# Substitutions in a minibinder against the chemotaxis protein methyltransferase CheR

The target was the chemotaxis protein methyltransferase CheR.

Target sequence used: MSETTPLRVLLVDDNDLAAELLAEFVGIVGHQVHVAGTATEGLALATEHAPQVAIVDIILPDMDGYQLAKRLRAQFGANLLILALSGLPRNADHADDAVFDGWLEKPVDLAALESRLQQAAAERAS

Starting binder sequence: SRERLRRYRRYYKVAGRKVVKNIKKSKDELGEDADEVLDRLKKEFEKTLKSEFGSDISEDDLDELGEFFYEEVKSLFNFIRRRRRQ

In silico complex, binder last:
Amino acid sequence: MSETTPLRVLLVDDNDLAAELLAEFVGIVGHQVHVAGTATEGLALATEHAPQVAIVDIILPDMDGYQLAKRLRAQFGANLLILALSGLPRNADHADDAVFDGWLEKPVDLAALESRLQQAAAERAS
Amino acid sequence: SRERLRRYRRYYKVAGRKVVKNIKKSKDELGEDADEVLDRLKKEFEKTLKSEFGSDISEDDLDELGEFFYEEVKSLFNFIRRRRRQ
């Protein structure tokens, strides 16, 4: 079984089905997950739980995901891995694209996400 | 098409919300034929789309969303099944 330290993962997505599927997956691979349906709730959970990984939907009901990611980056710096979640391809020309450490196109490739989380956990153990 | 993506996001969100509990229940039953479970969940999702958006959703959009749903849930179920075999 996994001997890596569990990551604290924040998932911000207002799509209940997508959020549930990803949350179940994250839990199965051994990490702690907190789910928010809005950017405002996501910021509150981030303050409370100090996540090490944030998976942020680009389209949220109360602010866009670029704005949320910028706020999370301002609060947590480089210690927070921020992954975008989107039905659209990554737009490298967006002014705030650099805030994201990675881009997860829907439907999410779960094997690729598992590998990325394993990498993030390994980096923090060193 | 941005308008098509917004429509699909809305359809998927509404229909997905209504079936998510049954997905959670079904993952506990994966000891049976998983393809049968996935087909049942897909039919429920498509039935929900028709119930909520019948006059607004085309058969092509329904089929495409149904297949997207099927593949998304299948991905999770296949991952769970591999873990249980190891």

All target–binder complexes described here were modeled, and the binding outcomes drawn from them are predictions, not measurements.

## Acidic residues along the target's helices

The first mutant, V20L in helix 1 of the binder, had stronger predicted binding than the starting design. Valine had rested against target L17 and E20, and leucine kept both contacts while also reaching target D16. Its extra carbon probably allowed it to cover more of this helix, where even the acidic residues offer nonpolar methylene groups. The mutant became the template, the best design so far and the basis for further substitutions and comparisons.

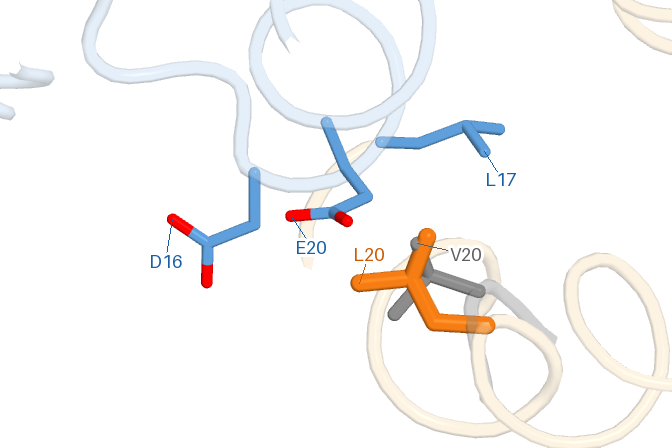
V20L beside target D16, L17 and E20, with the old side chain in gray, the new one in orange and target residues in blue. In every panel, a dashed line is a polar contact in that particular model; the text follows the consensus of the predictions, so the two can differ.

R83K, in binder helix 3, left predicted affinity essentially unchanged. Arginine and lysine each formed a salt bridge with target E114, suggesting that either positive group could serve this site. The template retained arginine.

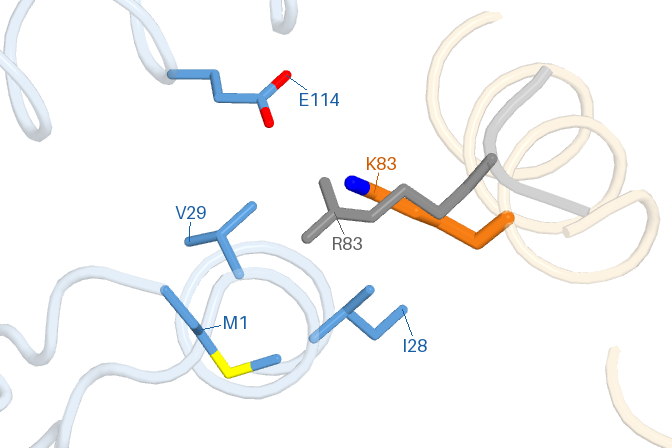
R83K with target M1, I28, V29 and E114.

With Y12V+E72A, predicted binding became far weaker. In the template, binder Y12 in helix 1 had lain against target N15 and L17, and binder E72 in helix 3 against target L21. The mutant could not be placed reliably on the target, so its contacts were unknown. Shortening both side chains may have removed packing from both helices, but their effects could not be separated, and neither substitution was kept.

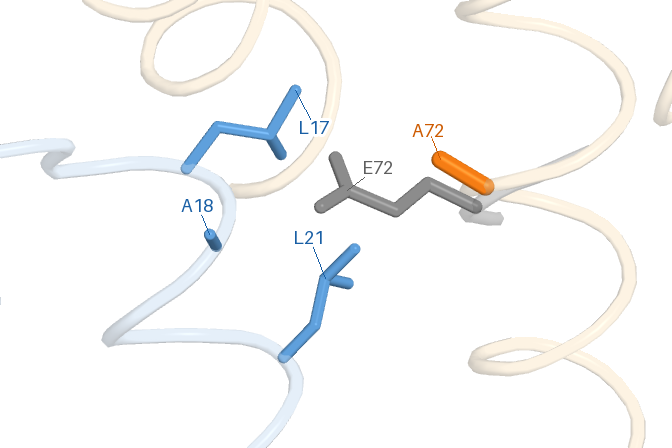
E72A in the Y12V+E72A mutant, superimposed on the template's pose, with target L17, A18 and L21.

Predicted affinity decreased sharply with K27A in helix 1. The lysine had laid its aliphatic chain against target E24 and paired with the carboxylate of the same residue. Alanine has neither the reach nor the charge to do so, and the modeling gave no dependable binding arrangement. The pairing therefore appeared to anchor this part of the helix, and K27 was retained.

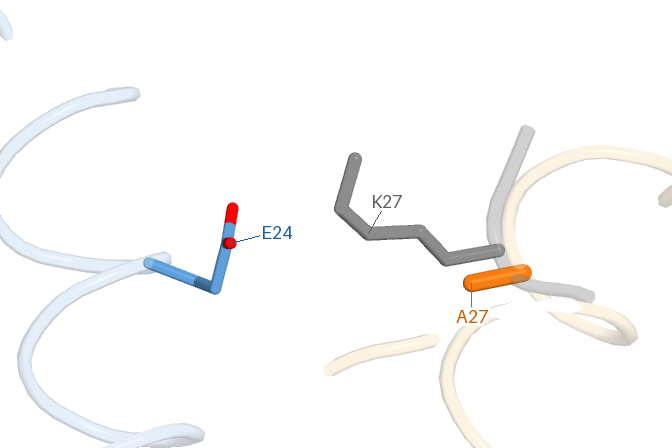
K27A opposite target E24.

## The nonpolar surface around target L17 and L21

L76F, in binder helix 3, increased predicted affinity. Leucine had contacted target L21, E24 and F25, whereas phenylalanine kept L21 and E24 and met L110 in place of F25. Nearby, binder E72 lost its contact with target L21, binder F79 with target E114, and binder I80 with target I28. The improvement despite these losses suggested that the broad aromatic ring fitted this largely hydrophobic surface better. L76F joined V20L in the template.

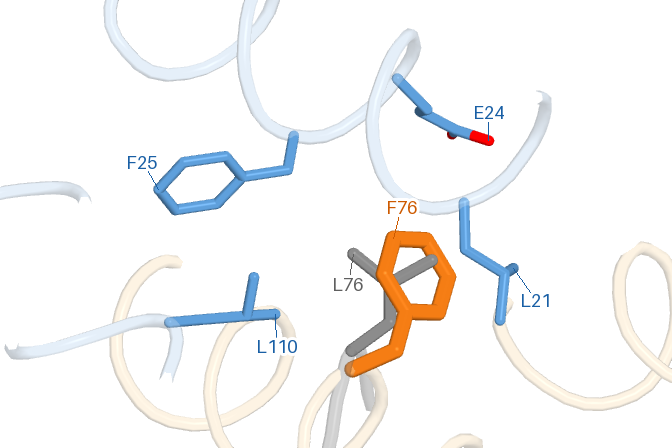
L76F among target L21, E24, F25 and L110.

The helix 1 mutant I23D was predicted to bind much more weakly and was discarded. Isoleucine had made a hydrophobic contact with target L17, but with aspartate no trustworthy complex emerged. A carboxylate is costly to remove from water and place beside leucine, and it may also have been repelled by the acidic residues of the same target helix.

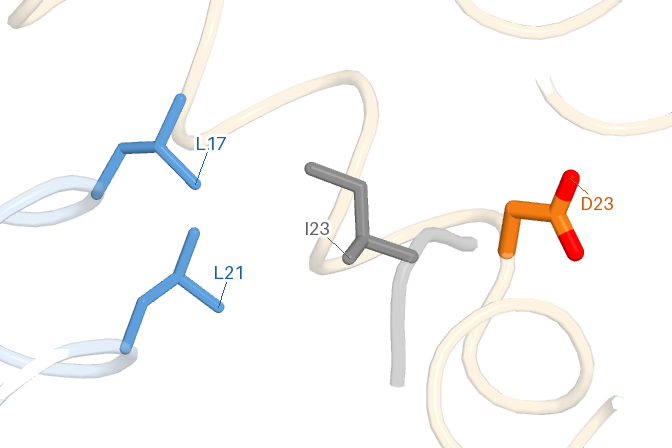
I23D, superimposed on the template's pose, with target L17 and L21.

Combining K24M+R83K strengthened predicted binding. At binder position 24, a salt bridge to target E20 gave way to methionine packing against target E20 and L21. At position 83, lysine preserved the salt bridge to target E114 but lacked the contact that arginine had made with target I28 in this template. Binder E72 also regained its contact with target L21. Because R83K alone had been neutral in an earlier template, K24M was the likelier source of the gain, perhaps by extending nonpolar coverage of L21, although it was not tested alone. Both substitutions were carried forward.

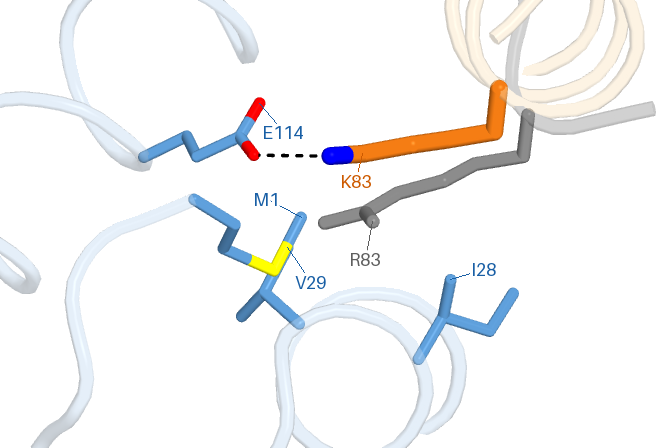
R83K in the K24M+R83K mutant, with target M1, I28, V29 and E114.

## The target's loops and the binder's periphery

Predicted affinity stayed about level with F68Y in helix 3. Phenylalanine had leaned on target K106, and tyrosine touched both K106 and P107, while binder F76 picked up a contact with target L110 that had lapsed in the current template. The loop seemed to accept either ring without benefiting from the hydroxyl, so F68 remained.

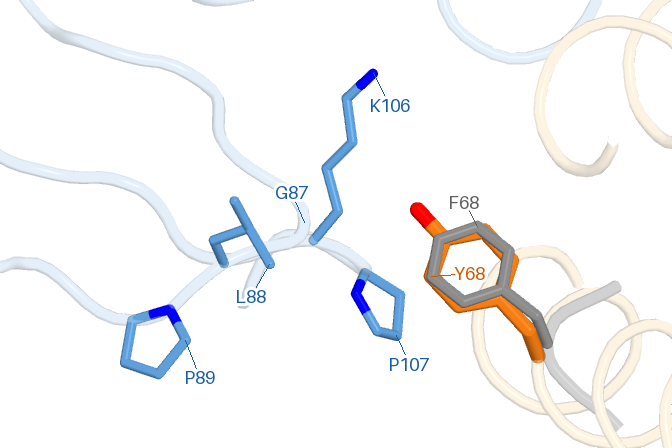
F68Y near target G87, L88, P89, K106 and P107.

Near the binder's N terminus, L5F made no appreciable difference to predicted binding. Leucine had no persistent partner in the template, whereas the larger phenylalanine reached target I59. This peripheral loop contact apparently contributed little, and the substitution was not adopted.

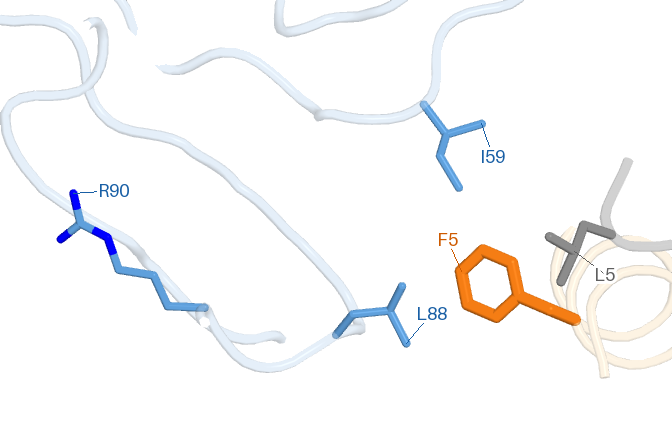
L5F with target I59, L88 and R90.

K42Q, in binder helix 2, was neutral for predicted affinity. Neither lysine nor glutamine made lasting contact with the target, consistent with an interface built from helices 1 and 3. The template was unchanged.

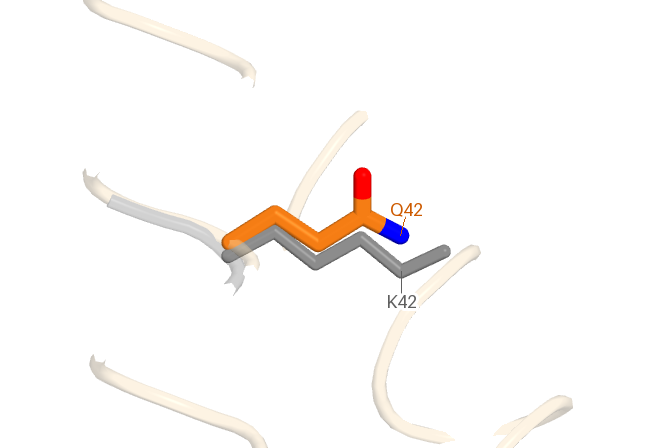
K42Q, with no target residue near enough to be drawn.

## Helices 1 and 3 along target N15–F25 and P107–L110

The double mutant K27A+S75N showed a large decrease in predicted affinity and was set aside. Alanine at binder position 27 lost both the packing and the salt bridge with target E24. In helix 3, asparagine preserved the hydrogen bond that serine had made to the backbone of target V108. K27A had been highly damaging alone and could have accounted for this result, leaving the effect of S75N unresolved.

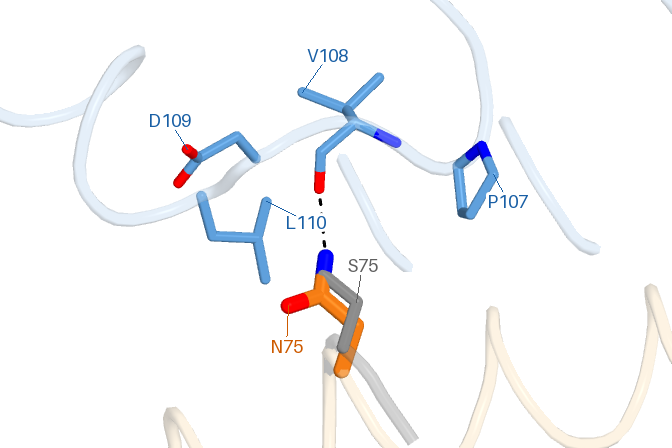
S75N in the K27A+S75N mutant, beside target P107, V108, D109 and L110.

L20F weakened predicted binding. In the current template, binder L20 contacted only target E20. Phenylalanine touched target L17 as well, but binder M24, one helical turn away, lost its own contact with target E20. The rigid ring may have crowded its neighbor, which would mean that the benefit of added size at position 20 had a limit. Leucine was kept.

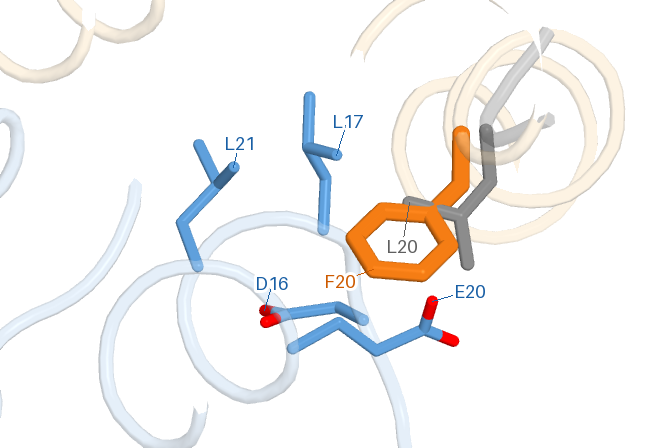
L20F with target D16, L17, E20 and L21.

For Y12K, predicted binding was far weaker than for the template. Tyrosine had spanned target N15 and L17, whereas lysine touched only N15. Contacts were also lost between binder M24 and target E20, binder F68 and target K106, and binder E72 and target L21. These losses across both helices suggested that the ring helped to seat the whole binder. That reading agreed with the Y12V+E72A result, and Y12 stayed in place.

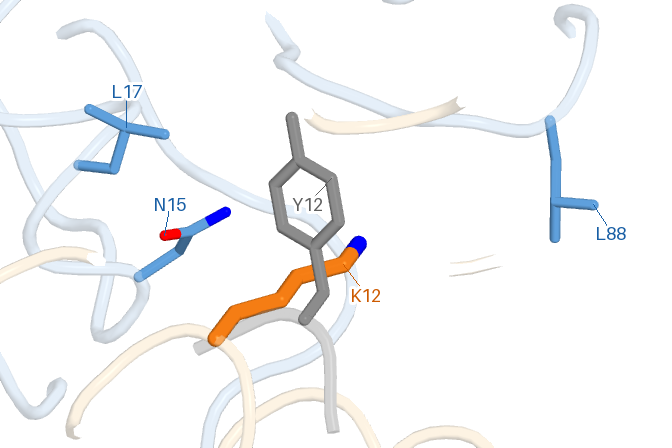
Y12K with target N15, L17 and L88.

L5F+R85A had much the same predicted affinity as the template. Phenylalanine again reached target I59, while binder position 85, near the C terminus, had no stable target partner as either arginine or alanine. Since L5F alone had been neutral, R85 appeared dispensable. Neither substitution was carried forward.

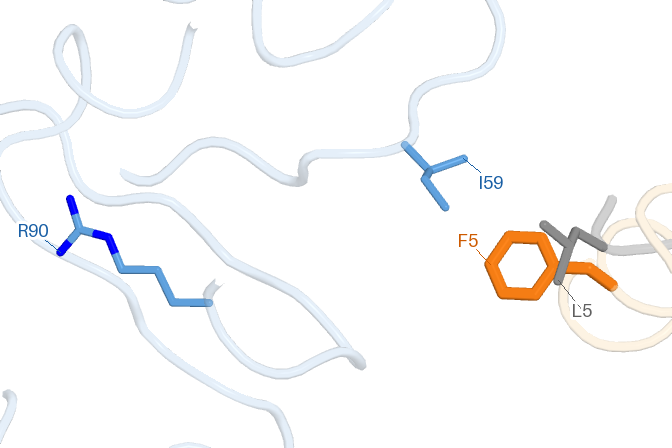
L5F in the L5F+R85A mutant, with target I59 and R90.

A steep decrease in predicted affinity followed S75W. Serine had hydrogen-bonded to the backbone of target V108, and tryptophan replaced that bond with packing against target P107, V108 and D109. The bulky indole probably suited this close approach to the target's backbone poorly, although the cost of its size could not be distinguished from that of the lost bond. The template kept serine.

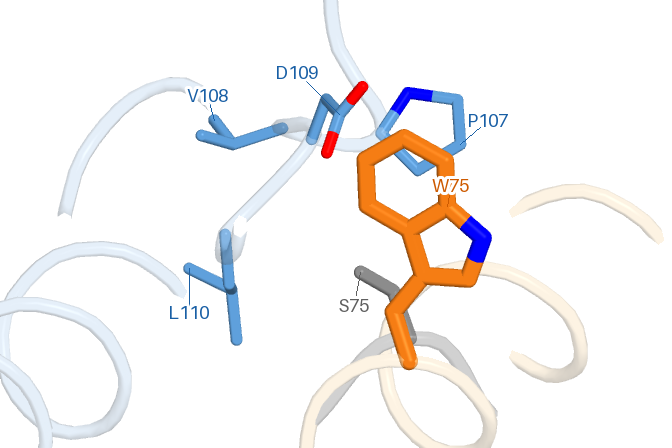
S75W beside target P107, V108, D109 and L110.

The L20N+E64Y mutant had weaker predicted binding and was not retained. Where leucine had touched target E20, asparagine contacted target L17 and E20 and formed a hydrogen bond to E20. In helix 3, binder E64 had lacked a consistent partner, and tyrosine reached target L88. These added contacts did not explain the decrease. Partial burial of a polar amide may have cost more than its hydrogen bond returned, but neither substitution was examined alone.

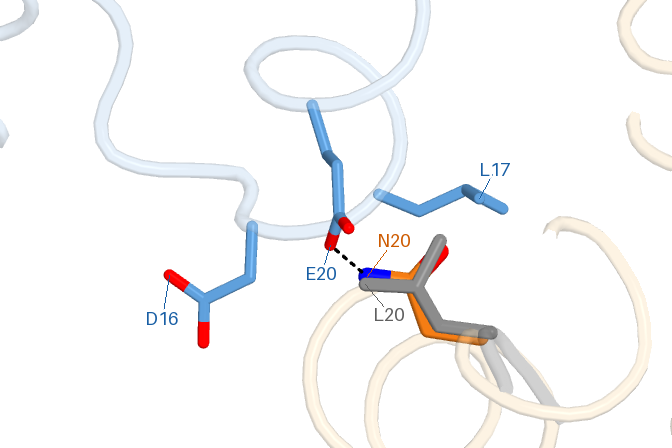
L20N in the L20N+E64Y mutant, with target D16, L17 and E20.

F76M decreased predicted affinity. The phenylalanine had lain against target L21 and E24, whereas methionine met target L21, F25 and L110, and binder S75 lost its hydrogen bond to the backbone of target V108. Both leucine and methionine thus fared worse than phenylalanine here, suggesting that the bulk and flat shape of the ring mattered beyond hydrophobicity alone. F76 was retained.

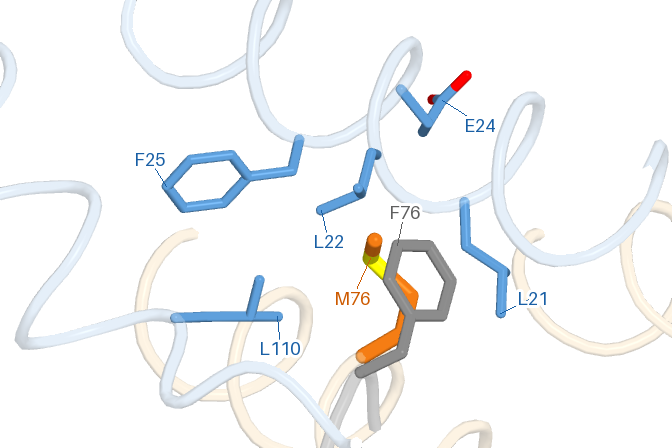
F76M among target L21, L22, E24, F25 and L110.

## The interface as a whole

The best design overall carried V20L+K24M+L76F+R83K. Its predicted binding was far stronger than that of the starting design, and its interface was modeled with confidence.

Final binder sequence: SRERLRRYRRYYKVAGRKVLKNIMKSKDELGEDADEVLDRLKKEFEKTLKSEFGSDISEDDLDELGEFFYEEVKSFFNFIRRKRRQ

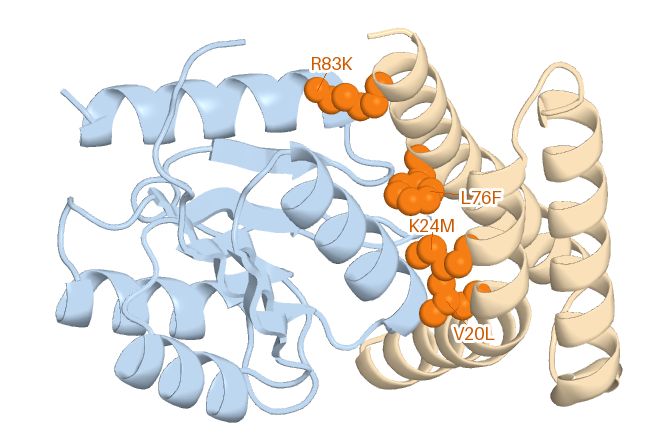
The final complex, with the target in pale blue, the binder in pale orange and the side chains that differ from the starting design as orange spheres.

The predictions favored a binder that covered the nonpolar surface around target L17 and L21 while offering positive charges to the surrounding acidic residues. On binder helix 1, this meant tyrosine at position 12, a medium-sized aliphatic side chain such as leucine at 20, isoleucine rather than aspartate at 23, probably methionine at 24, and lysine at 27 to pair with target E24. On helix 3, it meant a small hydrogen-bonding residue at 75 facing the backbone of target V108, and phenylalanine at 76 against target L21. Either phenylalanine or tyrosine served at binder position 68, and either arginine or lysine at 83.

Other contacts in the final model were never tested by substitution. Binder R9 formed salt bridges with target D14 and D57, binder R17 with target D16, and binder R82 with target E114. Binder F69 lay against target L17, and binder F79 covered target F25, I28, V29 and L110.

The predictions disfavored removing the binder's Y12 ring or K27 side chain, introducing an acid at 23, placing a large aromatic residue at 20 or 75, and exchanging the ring at 76 for a flexible chain. The substitutions tried at binder positions 5, 42 and 85 offered no gain. Added contacts alone were a poor guide, as stronger predicted binding appeared to depend on well-fitted hydrophobic side chains at the center of the interface, with the polar anchors at binder positions 27 and 75 left intact.